# Reading a minibinder interface on a lipocalin-like protein

The target, a lipocalin-like domain-containing protein from Prevotellaceae (possibly one domain of it): MNKQQYKKYKIMKRMYKLLPMAIMVGLLATFTSCDSDPWYGDYDYYDYYGSWYDSYDWYNRPFNYGTDALNEEAQMLRGIWGGTLVAQYTENGQRVTQNLDVEFIFDQYNSKSLNGRGREYDYYSEGTDVLSFSWYIDPRTGDIYLEYDPNQYGKKRVMRLDAHSVSNGFYLDSSKFNGVMIGQNTDEVDEFNLERKTLAKAMTRGTKINSVPINSHAK

The starting design, a 94-residue helical minibinder: NLKRVIDVDAEVIHGVFMAGEYAKYKHPGLSHEEVVQYEQNFLGYLVENAGEFYLDLVASVDNLTDEQFQERLKALRKEIEKNFEEFKKKFVNQ

Co-folded model of the target and the binder:
Amino acid sequence: MNKQQYKKYKIMKRMYKLLPMAIMVGLLATFTSCDSDPWYGDYDYYDYYGSWYDSYDWYNRPFNYGTDALNEEAQMLRGIWGGTLVAQYTENGQRVTQNLDVEFIFDQYNSKSLNGRGREYDYYSEGTDVLSFSWYIDPRTGDIYLEYDPNQYGKKRVMRLDAHSVSNGFYLDSSKFNGVMIGQNTDEVDEFNLERKTLAKAMTRGTKINSVPINSHAK
Amino acid sequence: NLKRVIDVDAEVIHGVFMAGEYAKYKHPGLSHEEVVQYEQNFLGYLVENAGEFYLDLVASVDNLTDEQFQERLKALRKEIEKNFEEFKKKFVNQ
Repeated sequence: MNKQQYKKYKIMKRMYKLLPMAIMVGLLATFTSCDSDPWYGDYDYYDYYGSWYDSYDWYNRPFNYGTDALNEEAQMLRGIWGGTLVAQYTENGQRVTQNLDVEFIFDQYNSKSLNGRGREYDYYSEGTDVLSFSWYIDPRTGDIYLEYDPNQYGKKRVMRLDAHSVSNGFYLDSSKFNGVMIGQNTDEVDEFNLERKTLAKAMTRGTKINSVPINSHAK
Repeated sequence: NLKRVIDVDAEVIHGVFMAGEYAKYKHPGLSHEEVVQYEQNFLGYLVENAGEFYLDLVASVDNLTDEQFQERLKALRKEIEKNFEEFKKKFVNQ
């Protein structure tokens, strides 16, 4: 290891220890092949002196400074998941249970991001609701947050997957994604049981997307 | 070699999300379902024009060295980018 490499190594170790105050820099990955629109490049960068960890824009701003374990988790989360979701929430003073046939899609902002965008497909006999969301893995706790785009009432529903709960946590490996999501600004609790799908097998259902959502989630 | 298949699928999925973002950029008044329809249309375009390339790579994941796999993955990305440029011209920029 030469002096230049050793200095870079020491700087990287210090950045990991300063994670709550980390400078966000989306890596402009090797973009010789991604020219006209942002594919894996030109992400916002973080002003180190102007931001705290809790003020970071986790839903819209790539965060590329996770531990190796969290980076592996983010890469494992990406892709397509299909199965069941049981949503429980209060509507008109009564607790409602909705059993949904769903697919989830997770995309990273870039190959090193702990965050990105996603879609939830809720399948009904009369059509499909497509719910868009932003997600991130909280590097302090390992919890996963989903913030859904505003529903027809303007509500951005936020769901949390607890990385440490024995009874209300989640399990994720390369083929299974099962657990509970708990509403942070609603009383919704979702129990999901998902399997990884290949792209060729996913989304083979009809493409009729509801323009007026059925919406089997908290309002 | 499920990890390699996940990586292959991730390239396609990212391209599909970028098509939706480009549609929003080009047509700021699109509804949510219209954006998703552009995404679905681009996925369909990729099936028609790069589907064999994708399937050949997926079928080969167990038989490639790490270097060969990364080369094939980069080639897939370039194929997706080429099709994305064509899709923009034919279906989005109108």

The binder's first two helices lie across target strands bearing Ile105, Asp107, Arg117, Arg119 and Val130. They also reach a loop at Arg78 and the stretch from Arg196 onward. Every structure here is computed, as is every verdict on binding drawn from it; nothing is measured.

Each variant is compared with the parent sequence, meaning the best design up to that point. All swaps are in the binder.

## The second helix and its surroundings

Problem: The binder's Phe53, on the second helix, makes no steady contact with the target. What does Phe53Met do?

Solution: Predicted binding is weaker, so the swap is dropped. Met53 makes no steady contact either, but the pose shifts and the binder's His32 stops packing against target Ser132. Phenylalanine may help support the binder's own fold, though the contacts cannot show this.

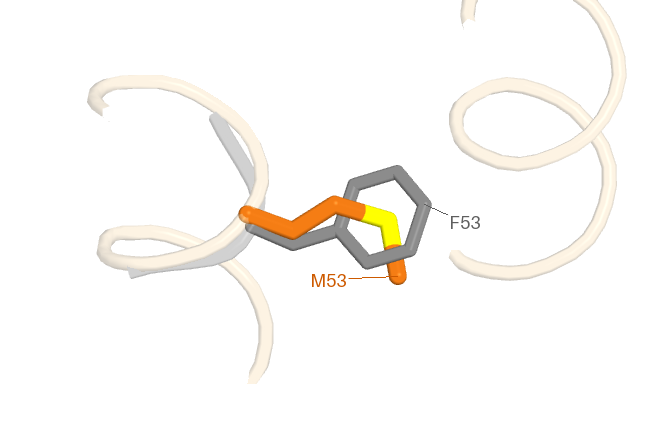
Phe53Met, with the old side chain gray and the new one orange; target residues, blue in these close-ups, are too distant to appear here. These views use one predicted model apiece and draw its polar contacts as dashes; some don't hold up in repeat predictions, and the text doesn't count them.

Problem: Gln40, on the second helix, only grazes target Tyr121, while Gly15 on the first and Ala75 on the third have no steady partners. How do Gly15Ala, Gln40Arg and Ala75Glu fare together?

Solution: Computed binding goes up, and this variant becomes the parent sequence. Arg40 hydrogen-bonds to the backbone of target Thr207 and packs against Ile209. In the shifted pose, binder Tyr54 gains packing and a backbone hydrogen bond at target Ala200. Arginine's reach may help, but so may alanine's preference for helices, despite Ala15 and Glu75 having no steady contacts. No single swap can take the credit.

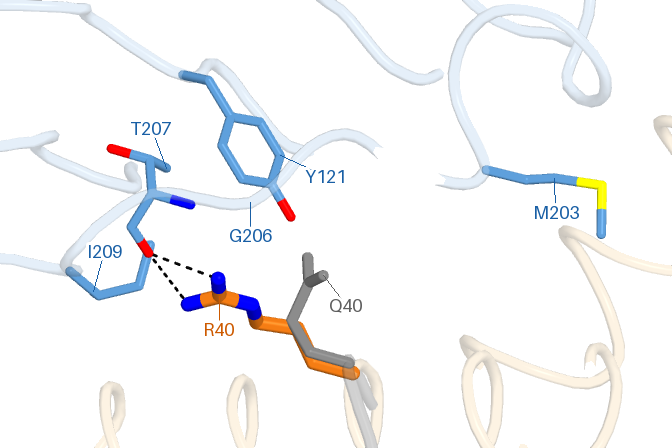
Gln40Arg beside target Tyr121, Thr207 and Ile209.

Problem: On the first helix, binder Asp9 packs against target Leu199 and hydrogen-bonds to its backbone. On the second, Glu39 forms a salt bridge with target Arg119, and Val47 has no steady contact. What follows from Asp9Arg, Glu39Gln and Val47Ile?

Solution: Predicted affinity is far lower, and the variant is discarded. No reliable pose emerges, so new contacts cannot be read. Removing two carboxylates that each had a partner is a plausible cause, although their effects cannot be separated.

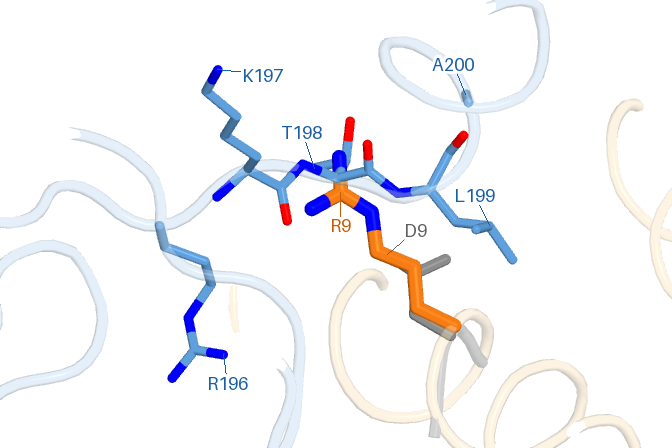
Asp9Arg near target Arg196, Thr198 and Leu199.

Problem: The binder's Leu43 and Asn63, on the second helix, and Lys74, on the third, all lack steady target contacts. What is the effect of Leu43Phe, Asn63Asp and Lys74Glu?

Solution: The combination is predicted to be neutral, and the parent sequence stays. Phe43 packs against target Leu199 and Met203, while the other two still find no partner. Binder Tyr54 loses its hydrogen bond to target Ala200, which may offset the added hydrophobic contact.

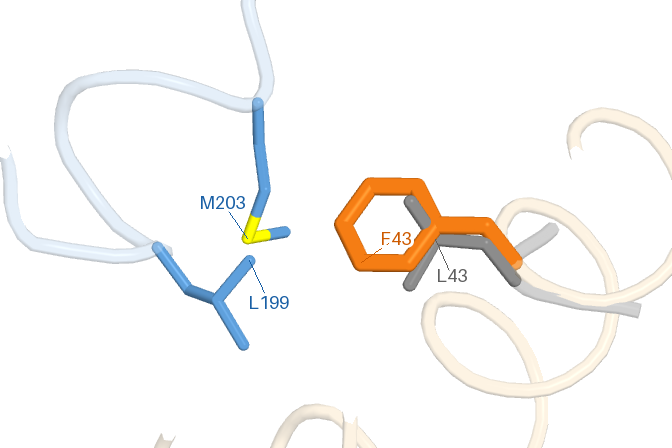
Leu43Phe with target Leu199 and Met203.

## The first helix and the rim of the site

Problem: Binder Val5, early in the first helix, rests against target Thr198; Glu52, on the second, has no steady contact. Do Val5Ile and Glu52Asp change anything?

Solution: Computed binding stays about level, and neither swap is kept. Ile5 only brushes Thr198. Binder Leu43 picks up target Met203, while Tyr54 loses both its contacts with Ala200. These small gains and losses may cancel.

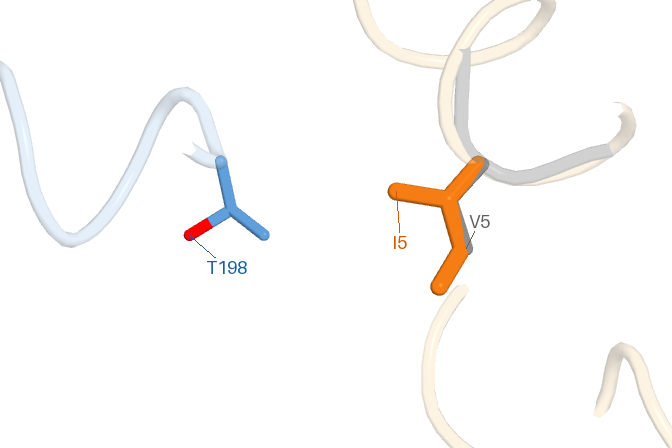
Val5Ile next to target Thr198.

Problem: Binder Val5 packs against target Thr198, and Arg40 touches Ile209 while bonding to the Thr207 backbone. What happens with Val5His and Arg40Trp?

Solution: The pair is predicted to be deleterious and is set aside. His5 has no steady contact. Trp40 hydrogen-bonds to target Tyr121 and packs against it and Ile209, but the Thr207 bond is gone. Binder Val36 and Leu43 gain packing, while Tyr54 leaves target Ala200. The added packing may not repay the lost backbone bonds, though either swap could be responsible.

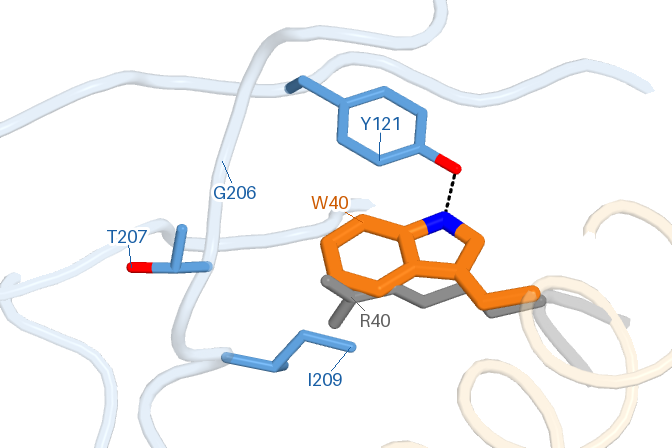
Arg40Trp among target Tyr121, Thr207 and Ile209.

Problem: Binder Ile6, on the first helix, packs against target Arg196. On the second, His32 packs against target Val130 and bonds to its backbone, and Glu39 pairs with Arg119. How does a variant with Ile6Thr, His32Asn and Glu39Leu compare?

Solution: Predicted binding is much weaker, leaving the parent sequence in place. The binder adopts a different pose, with Thr6 grazing target Tyr48, Asn32 on Leu27 and Leu39 on Ile23. Altering three contacts at once, including a salt bridge, probably leaves too little to favor the original site.

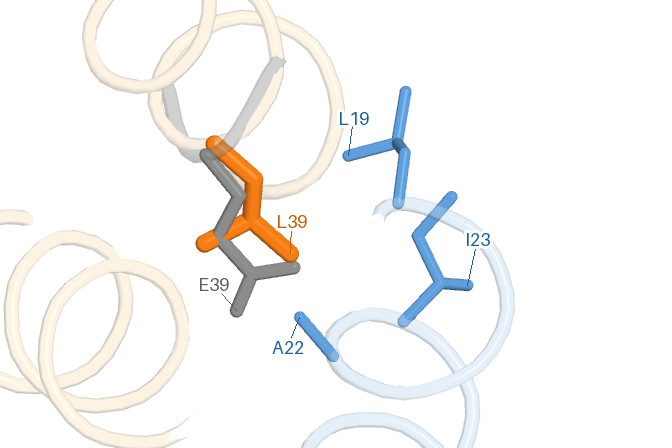
Glu39Leu with target Leu19, Ala22 and Ile23.

Problem: Binder Asp7, on the first helix, forms a salt bridge with target Arg78, and Gln68, on the third, has no steady contact. What comes of Asp7Glu and Gln68Glu?

Solution: Predicted affinity is higher, and both swaps enter the parent sequence. Glu7 hardly touches Arg78, and Glu68 has no steady partner. However, the shifted pose no longer puts binder Lys3 close to Arg78. Relief of that repulsion may contribute, as may extra negative charge facing an arginine-rich site, but neither swap is tested alone.

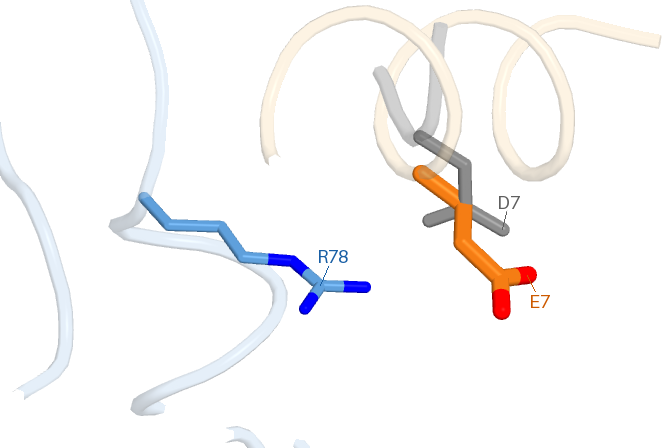
Asp7Glu beside target Arg78.

Problem: Binder Tyr25, late in the first helix, makes no steady target contact. What does removing its hydroxyl with Tyr25Phe do?

Solution: Predicted binding is essentially unchanged, so Tyr25 stays. Phe25 also lacks a partner, and binder His32 loses its packing on target Ser132 as the pose shifts. The hydroxyl appears to matter little.

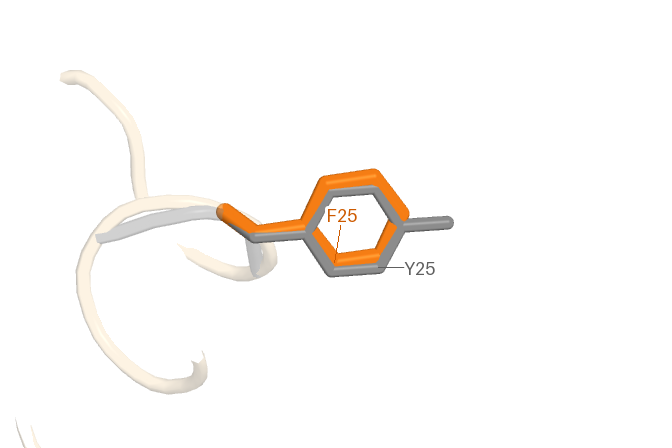
Tyr25Phe, with no target residue near enough to draw.

## The target's strands and the Leu199 backbone

Problem: Binder His32, at the start of the second helix, hydrogen-bonds to the backbone of target Val130 and packs against Ser132. How does His32Leu fare?

Solution: The swap is predicted to be beneficial and is carried forward. Leu32 gives up the hydrogen bond but packs along target Val130, Leu131 and Ser132, suggesting that this strand suits a nonpolar side chain. The shifted pose may help too: binder Glu21 forms a salt bridge with target Arg117, and Lys24 is no longer near that like charge. Binder Ile6 gains target Ser174, while Ile13 loses Ile105.

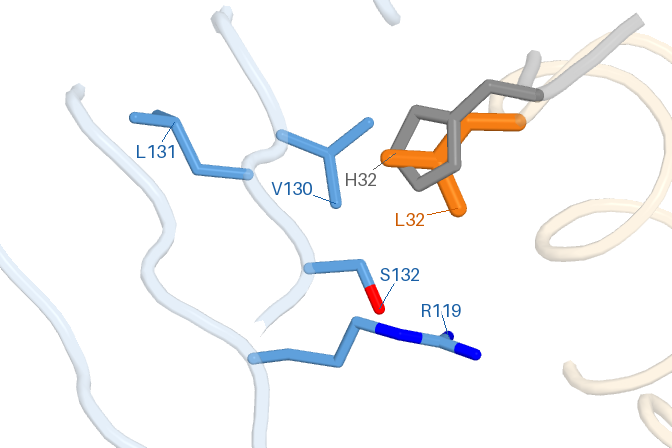
His32Leu with target Arg119, Val130, Leu131 and Ser132.

Problem: Binder Asp9 still packs against target Leu199 and bonds to its backbone. What is the result of Asp9His alone?

Solution: Computed binding goes down sharply, and Asp9 is retained. His9 packs against target Thr198, without the bond to Leu199. The binder's Ile6 also loses target Ser174, and Glu21 loses Arg117. A short carboxylate is well suited to accepting a hydrogen bond from a backbone amide, a role that histidine here, and arginine earlier, probably cannot fill.

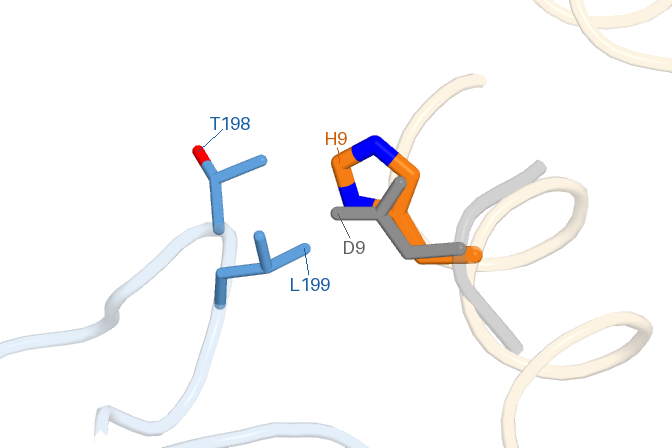
Asp9His by target Thr198 and Leu199.

Problem: Binder Val36, one helical turn beyond Leu32, packs against target Val130. What does Val36Phe do?

Solution: Predicted affinity is much lower, so valine stays. Phe36 touches both Val130 and Arg119 on the target, and binder Val5 regains Thr198. However, binder Leu32 loses target Leu131 and the Glu21 salt bridge disappears. The ring is probably too bulky, pushing its neighbors out of position.

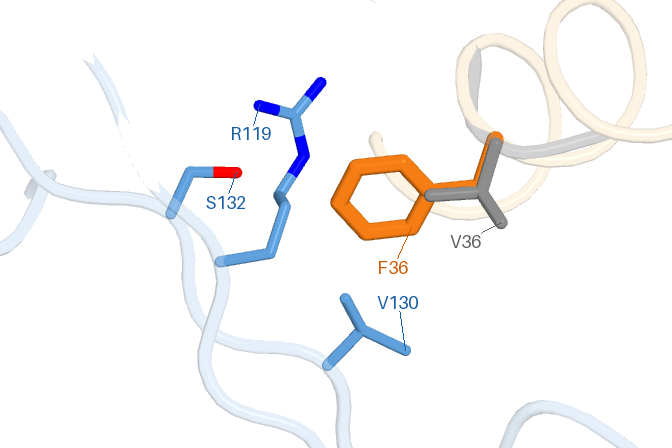
Val36Phe with target Arg119, Val130 and Ser132.

Problem: Binder Glu21, on the first helix, packs against and pairs with target Arg117, while Glu39 pairs with Arg119. What follows from Glu21Gln and Glu39Phe?

Solution: This pair is predicted to be strongly deleterious and is not kept. In a different pose, Gln21 lies on target Thr30, and Phe39 on Ile23, Gly26 and Leu27. Neither new side chain is charged, so the likely cause is the loss of salt bridges that position the helices.

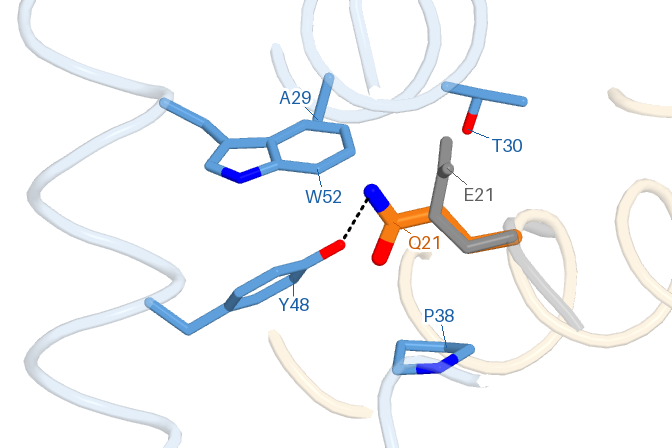
Glu21Gln with target Ala29, Thr30, Pro38, Tyr48 and Trp52.

Problem: Binder Asp9 holds target Leu199. Further along the first helix, His14 packs against target Asp107 and hydrogen-bonds to it and to the Gln108 backbone. How do Asp9Thr and His14Leu fare?

Solution: Predicted binding is far weaker, and the parent sequence stands. The variant has no dependable pose. Leucine's side chain cannot make histidine's hydrogen bonds, but replacing Asp9 alone has already proved costly, so the share due to His14 is uncertain.

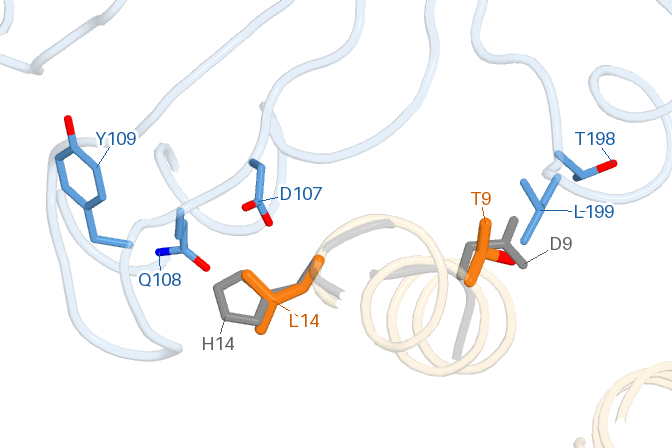
His14Leu and Asp9Thr with target Asp107, Gln108, Thr198 and Leu199.

Problem: Binder Glu21 pairs with target Arg117, and Val36 rests on Val130. What happens with Glu21Ser and Val36Ser?

Solution: Computed binding goes down steeply, and both swaps are dropped. The pose is different, with Ser21 against target Phe31 and Pro38 and Ser36 just brushing Ile23. Small, polar serine probably replaces neither the charge nor the nonpolar packing, though the two losses cannot be told apart.

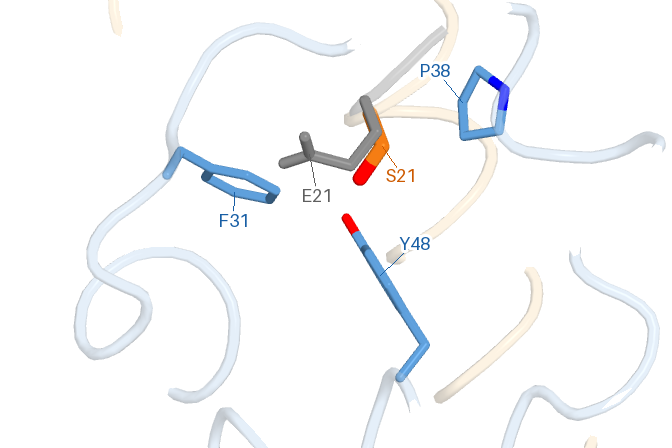
Glu21Ser with target Phe31, Pro38 and Tyr48.

## What the target asks of a binder

The best design overall: NLKRVIEVDAEVIHAVFMAGEYAKYKHPGLSLEEVVQYERNFLGYLVENAGEFYLDLVASVDNLTDEEFQERLKELRKEIEKNFEEFKKKFVNQ

It carries Asp7Glu, Gly15Ala, His32Leu, Gln40Arg, Gln68Glu and Ala75Glu. Its modelled interface is confident, and its predicted binding is far stronger than that of the starting design.

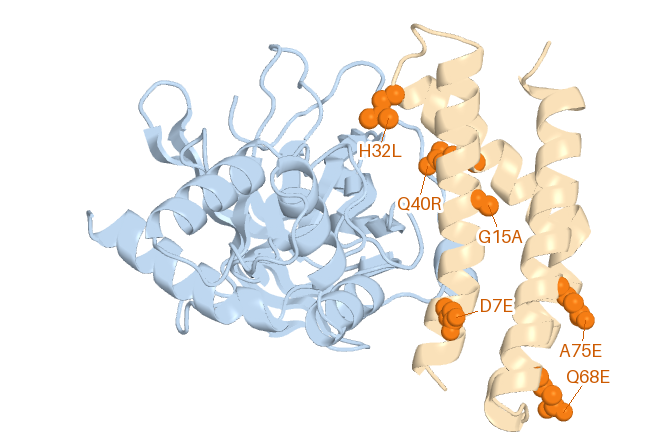
The final complex, with the target pale blue, the binder pale orange and side chains that differ from the start as orange spheres.

The predictions favor aspartate at binder position 9 for the target's Leu199 backbone, leucine at 32 along Val130 to Ser132, and compact valine at 36. Single swaps support each choice. Combined swaps point, less firmly, to glutamates at 21 and 39 for target Arg117 and Arg119, histidine at 14 for Asp107, and arginine at 40 for the Thr207 backbone.

Nonpolar packing completes the modelled interface. Binder Ile13 lies on target Gly79 and Ile80, Phe17 spans Ile105, Asp107 and Arg117 to Arg119, Val12 and Tyr54 meet Leu199, and Leu43 and Val47 meet Met203.

The predictions argue against replacing Asp9, putting a bulky ring at 36, or trading Phe53 for methionine. More tentatively, they favor avoiding uncharged residues at 21 and 39 and keeping binder lysines away from the target's arginines.